# Fitting a minibinder to the helices of an imine deaminase

This site on a Paenibacillaceae reactive intermediate/imine deaminase mixes charged side chains, nonpolar patches and exposed backbone across its helices and loops. A binder has to cover the nonpolar surface while replacing the water it strips from polar groups. Ours has 64 residues and meets the site mainly with its β-strands.

Target sequence: MNTNLNYGMDEVPFSPATPTDSLLFVSGQGATDPVTGEVTADDLEGQTLMTIRNISKILAQSGLTLEDVVKVNIYLKNRADYELFNRIYARLFPRPYPARTLVYCDLNFDLLVEIDVVAQLRKSTE

Starting binder: MKVKIYEFDNDSFMYYEIYFEEDGEKKFIDIQKASDGNFIVLTSDGDYYKVTKEEVEEIVKEYQ

In silico complex, binder last:
Amino acid sequence: MNTNLNYGMDEVPFSPATPTDSLLFVSGQGATDPVTGEVTADDLEGQTLMTIRNISKILAQSGLTLEDVVKVNIYLKNRADYELFNRIYARLFPRPYPARTLVYCDLNFDLLVEIDVVAQLRKSTE
Amino acid sequence: MKVKIYEFDNDSFMYYEIYFEEDGEKKFIDIQKASDGNFIVLTSDGDYYKVTKEEVEEIVKEYQ
Repeated sequence: MNTNLNYGMDEVPFSPATPTDSLLFVSGQGATDPVTGEVTADDLEGQTLMTIRNISKILAQSGLTLEDVVKVNIYLKNRADYELFNRIYARLFPRPYPARTLVYCDLNFDLLVEIDVVAQLRKSTE
Repeated sequence: MKVKIYEFDNDSFMYYEIYFEEDGEKKFIDIQKASDGNFIVLTSDGDYYKVTKEEVEEIVKEYQ
């Protein structure tokens, strides 16, 4: 399953996620189908859901869930979407909420939102 | 109405993915293992919550 944003390349110059000793850094995700690379939703709610789904699947490959996320970076295309985005985000992220940065910028494809996260890796303990 | 249930191997942290259609809309339920022996559900309706293994079995049974 290809969960990287596909910029029209068969092989992209970044990993879905990269670990350190204690943290997992997840590349920016959008509402792309992991098989086709196509944007799968037209509105902010659908795109945010699919973005978070893609992040959740990457985290799962390392045995992690959204509960393990400690930092979220949000790249939002339209300033008018801020209030709606926060309502969607609050439903999907578990408490306690991680640290967060949100900026506005242009995005590739028809993306309305892109998100990257940093998660805390679990030690080999019981 | 078409329902597809994917059950993942014990080596995977994913447990089930359920694809179905409701009122003409395509929907999904992802069920993933949590570290505490419970499971995380993420739905196409934008819900994220924790359930027990018994609750997973009830959810999956509704679609079988």

Every structure and binding outcome here is predicted from a modeled interface, and none is measured. Each variant is built on the best design so far, the incumbent, and compared with it. Substitutions always refer to the binder.

## 1. F13Q+S35D+D47W

The F13Q+S35D+D47W variant seems, by prediction, to bind less strongly than the starting design. Q13 keeps the contacts with target A60 and G63 and adds a backbone hydrogen bond, while D35 turns a hydrogen bond with target R122 into a salt bridge. W47, however, only rests against target R91, which D47 paired with by charge. That loss may outweigh the gains, though the substitutions cannot be separated.

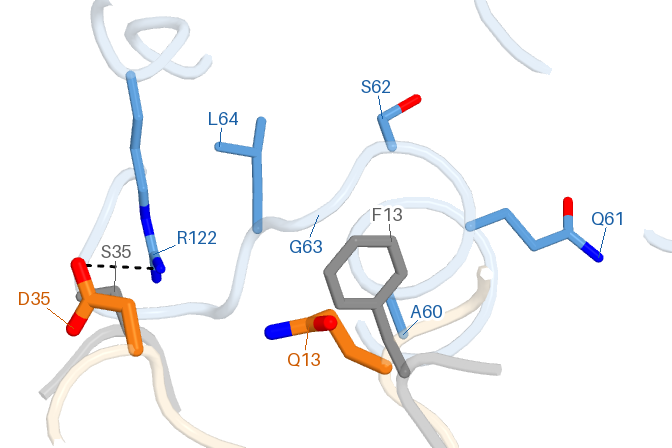
F13Q and S35D near target A60, G63 and R122, with old side chains gray, new ones orange and target residues blue. Only one of the repeated predictions is pictured each time, with dashes for its possible hydrogen bonds; the text goes by what most predictions agree on, which may be fewer bonds.

## 2. I40Q

With I40Q, binding is expected to decrease. Either side chain touches target T65 from strand 4, but glutamine brings an amide that finds no hydrogen bond across the interface. The position probably prefers something nonpolar.

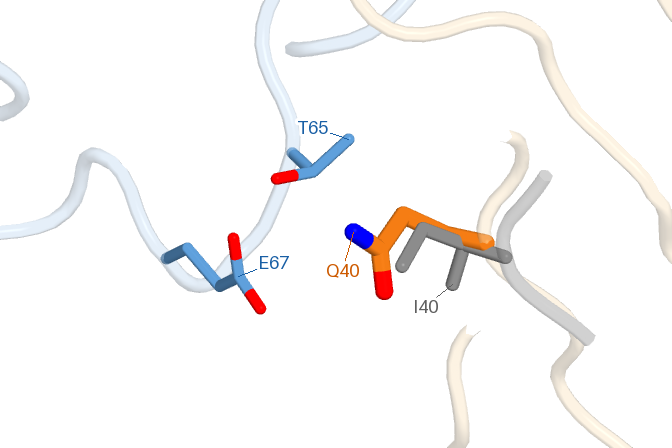
I40Q beside target T65 and E67.

## 3. I40V

Swapped into the incumbent, I40V boosts predicted binding and is carried forward. Valine keeps the T65 contact and remains nonpolar and β-branched, which suits a strand. Binder Q32 also reaches target A60, but it did so with I40Q too, so a better fit of the smaller side chain is the likelier reason.

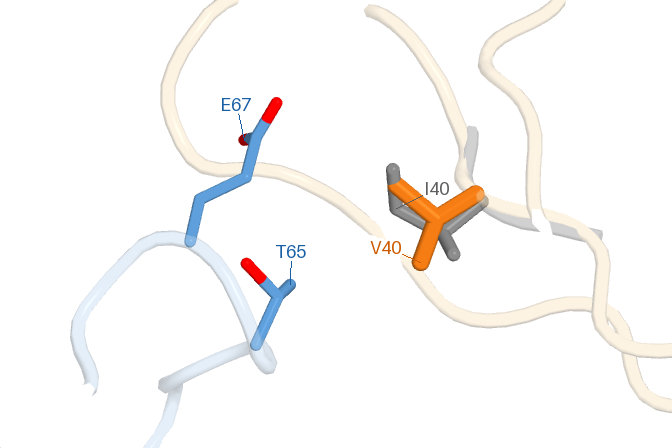
I40V beside target T65 and E67.

## 4. S12G+K50R

S12G+K50R is predicted to enhance affinity and becomes the incumbent. R50 retains the lysine's salt bridge to target E67, and G12 brushes target A60, where serine had no steady contact. Meanwhile, binder M14 and Q32 leave A60, and Q32 loses its hydrogen bond to the target L64 backbone. The contacts do not explain the gain; guanidinium geometry or glycine's freedom in the loop might.

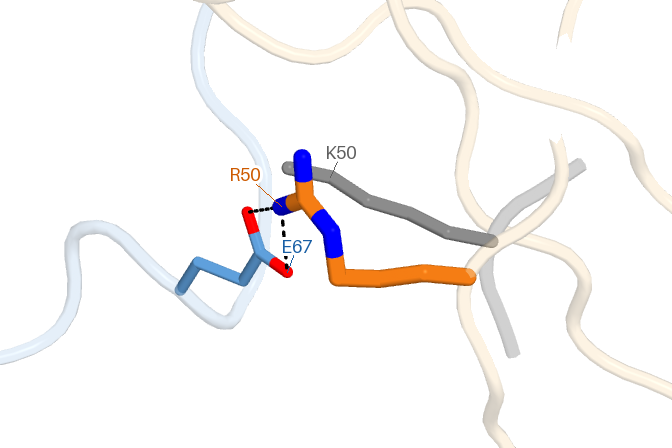
K50R opposite target E67.

## 5. G12N+S35R

Once G12N+S35R is made, the modeled interaction is undermined. N12 gives up the light touch on A60. R35 forms a salt bridge with target D68 and a hydrogen bond to the target Q120 backbone, but sits close to the like charge of R122. Either that repulsion or the loss of glycine could be responsible.

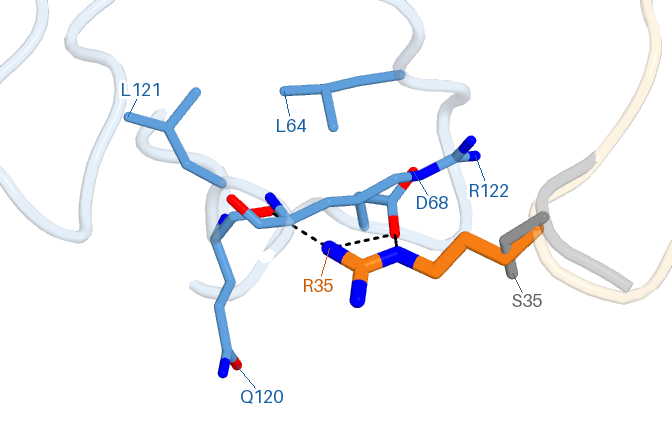
S35R among target D68, Q120 and R122.

## 6. Y19F+F28R+D47A

Y19F+F28R+D47A performs far worse than the incumbent in prediction, and the binder can no longer be placed reliably. In the incumbent, Y19 hydrogen-bonds to target R53, F28 covers target L49, M50 and R53, and D47 pairs with R91. The variant deletes the hydroxyl and the carboxylate and puts a positive charge beside R53, all plausible costs.

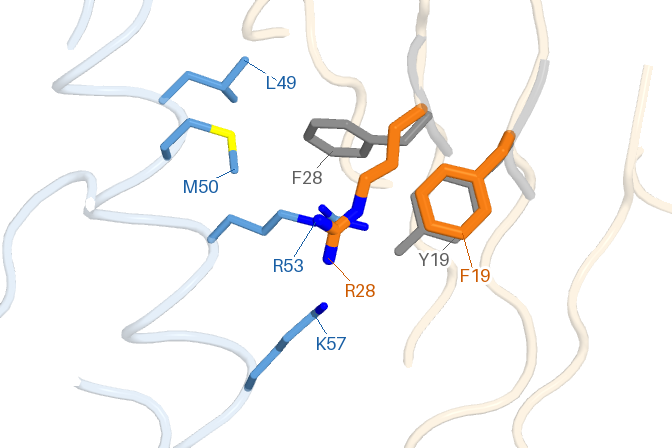
F28R and Y19F laid onto the earlier pose, near target L49, M50 and R53.

## 7. E17K+F28L

E17K+F28L appears to bind far less strongly in the model, again without a dependable pose. E17 formed a salt bridge with target K57, so a lysine there would face its own charge. L28 stays hydrophobic but lacks the broad ring that spanned L49, M50 and R53. Both poor results involve F28, although neither isolates it.

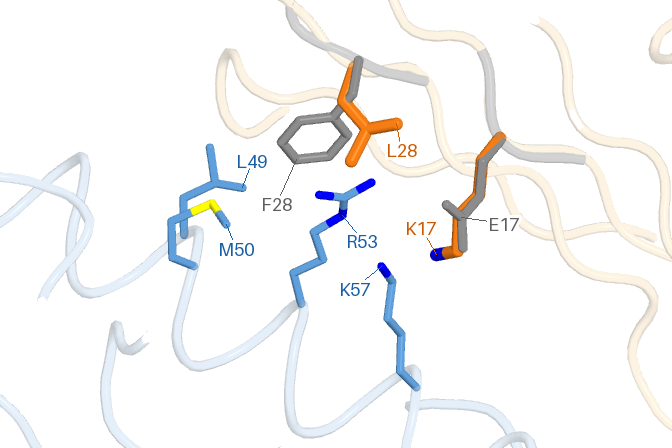
F28L and E17K laid onto the earlier pose, near target L49, M50, R53 and K57.

## 8. D11N+Q32H+K33E

With D11N+Q32H+K33E, binding is expected to increase, and all three substitutions are kept. D11 had no steady partner, whereas N11 lies against target Q61 and hydrogen-bonds to its backbone. H32 settles onto A60 and T65, where glutamine only grazed the surface, and E33 stays peripheral. Binder N10 and Y15 also engage the target helix, so the gain may reflect a closer fit along this whole edge.

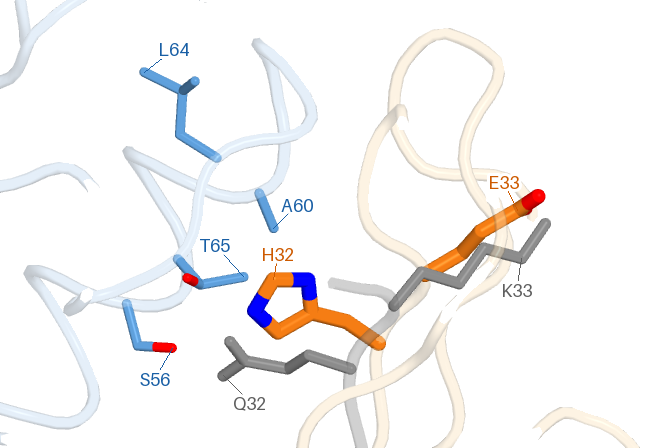
Q32H and K33E near target S56, A60 and T65.

## 9. Y6K+S35R

Y6K+S35R boosts predicted binding and takes over as incumbent. Position 6 has no steady target contact either way. R35 keeps the backbone hydrogen bond that S35 now makes with target G63, and adds packing against L64, a salt bridge to D68 and hydrogen bonds to the Q120 and L121 backbones. Binder D36 loses its salt bridge to R122.

Unlike in variant 5, G12 is retained and the arginine shows no close approach to R122's charge. Its value probably depends on how the surrounding loop sits.

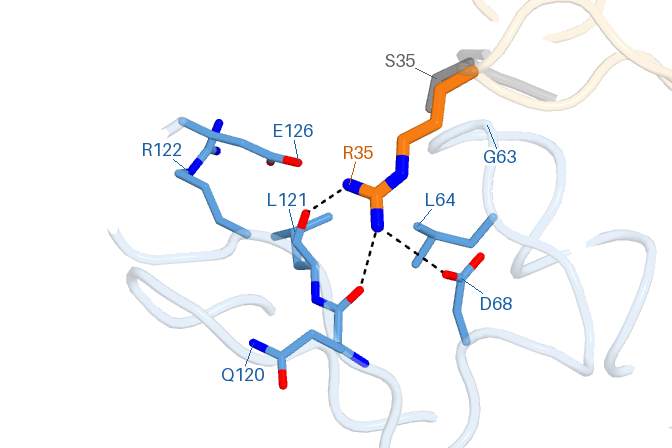
S35R among target G63, L64, D68, Q120 and L121.

## 10. N10P+F13L

N10P+F13L is predicted to lower affinity. P10 abandons Q61, and L13 merely skims A60 and G63, where the phenyl ring lay across target Q61, S62 and G63. Binder N11 and Y15 lose packing too. Proline may distort the strand end, or leucine may cover the helix tip too poorly.

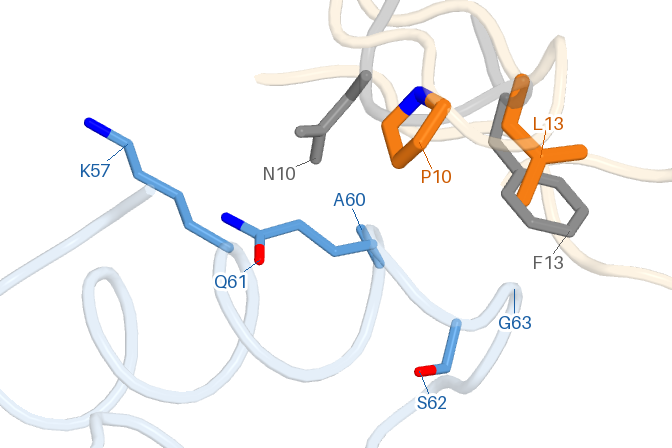
F13L and N10P near target A60, Q61, S62 and G63.

## 11. Y15T+Y19D

Once Y15T+Y19D is made, the modeled interaction is preserved, and the incumbent stays. T15 loses the tyrosine's contacts with K57 and A60, though binder H32 now reaches K57. D19 replaces a hydrogen bond to R53 with a salt bridge, while F28 loses touch with M50. Gains and losses may roughly cancel.

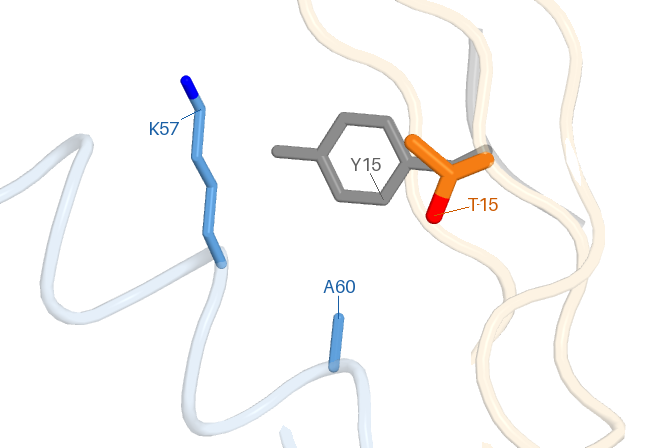
Y15T near target K57 and A60.

## 12. N10L+D30Q+E33Y

Against the target, N10L+D30Q+E33Y is computed to perform far worse, with no trustworthy placement. N10 contacted Q61, D30 formed a salt bridge with R53, and E33 scarcely met G63. Neutralizing the partner of R53 is the obvious suspect, but the bulkier residues at 10 and 33 could contribute.

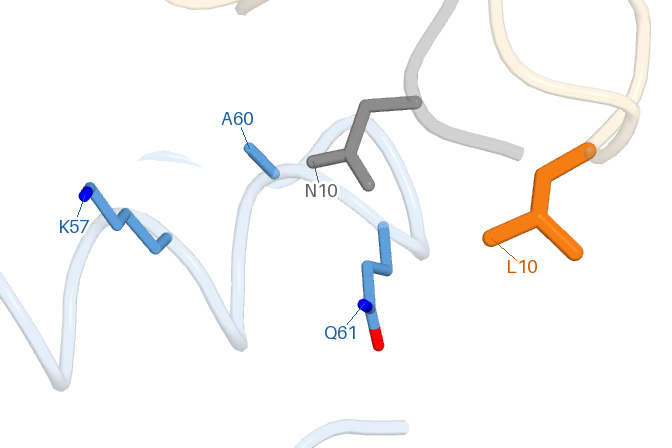
N10L laid onto the earlier pose, near target K57, A60 and Q61.

## 13. Y48E

The Y48E variant seems to bind less strongly than the incumbent in the model. On strand 5, Y48 lies against target L66, L92 and P94 and hydrogen-bonds to the L66 backbone. Glutamate retains only the L66 packing. This single substitution suggests that the patch needs a large nonpolar surface with a polar tip, and that a charge serves it poorly.

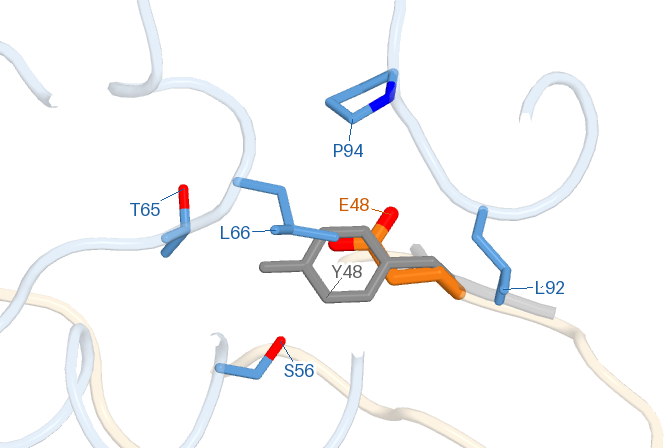
Y48E near target L66, L92 and P94.

## 14. F13Q+V40A

With F13Q+V40A, binding is expected to decrease. Q13 makes only glancing contact with A60 and G63, and binder N10 and N11 both let go of Q61. A40 still touches T65, with less surface to offer. Small gains elsewhere, including a hydrogen bond from Y48 to E67, apparently fail to compensate.

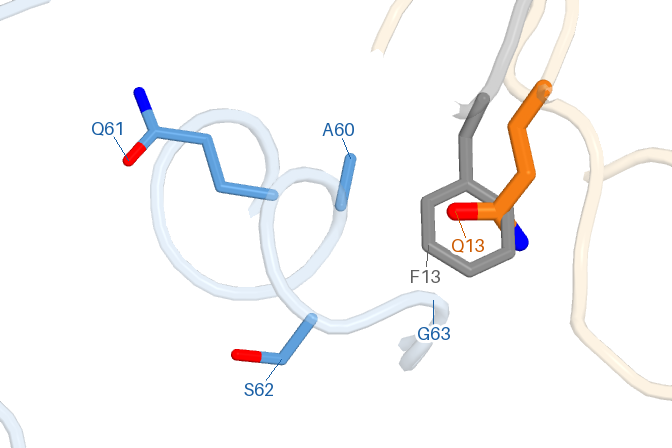
F13Q near target A60, Q61, S62 and G63.

## 15. Y15T+N38G+E62K

Swapped into the incumbent, Y15T+N38G+E62K improves predicted binding and is retained. As in variant 11, T15 withdraws from K57 and A60 while H32 reaches K57. Neither position 38 on strand 4 nor position 62 in the binder's helix has a steady target contact, before or after, and some packing against Q61 is lost. The contacts leave this improvement unexplained.

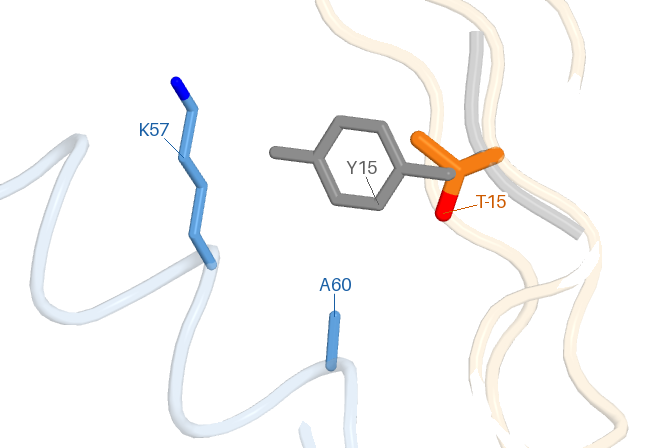
Y15T near target K57 and A60.

## 16. F13W+Y19N+R35Y

F13W+Y19N+R35Y is predicted to lower affinity sharply, leaving the pose uncertain. Tryptophan enlarges the ring that covered S62 and G63, and asparagine shortens the residue that hydrogen-bonded to R53. Tyrosine cannot reproduce R35's salt bridge to D68 and is unlikely to match its bonds to the target backbone. Any of these could matter.

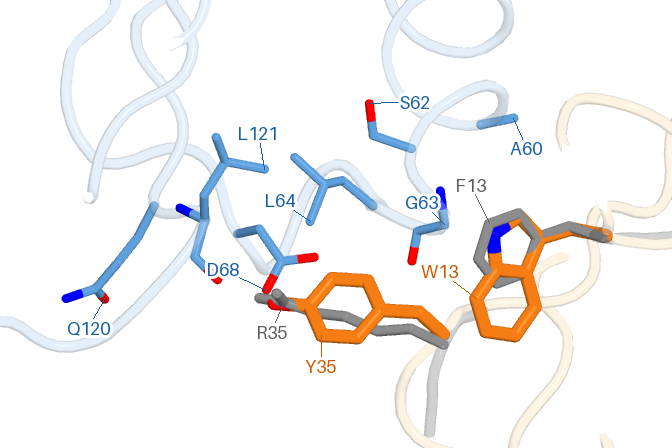
R35Y and F13W laid onto the earlier pose, near target S62, G63, D68, Q120 and L121.

## The best design and what this target wants

Variant 15 is the best overall, with a confidently modeled interface and predicted binding far better than the start. It carries Y6K+D11N+S12G+Y15T+Q32H+K33E+S35R+N38G+I40V+K50R+E62K.

Final binder: MKVKIKEFDNNGFMTYEIYFEEDGEKKFIDIHEARDGGFVVLTSDGDYYRVTKEEVEEIVKKYQ

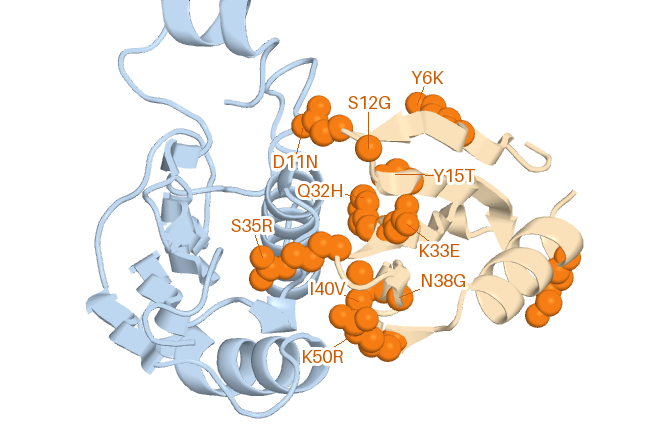
The final complex, with the target pale blue, the binder pale orange and side chains that differ from the start as orange spheres.

The predictions favor charge complementarity: binder E17, D30 and D47 facing target K57, R53 and R91, and binder R35 and R50 facing target D68 and E67. Binder position 19 seems to want a polar partner for R53, either tyrosine or, alongside Y15T, aspartate.

They also favor aromatic cover, with binder F28 over L49, M50 and R53, Y48 over L66, L92 and P94, and F13 over S62 and G63. Compact, nonpolar V40 suits T65, while binder N10, N11 and H32 line the target helix from K57 to Q61.

The clearest things to avoid are glutamate at 48 and glutamine at 40, each tested alone. Evidence from combined substitutions also argues against replacing F13 or F28, neutralizing or reversing the acids at 17, 30 and 47, and letting R35 crowd target R122.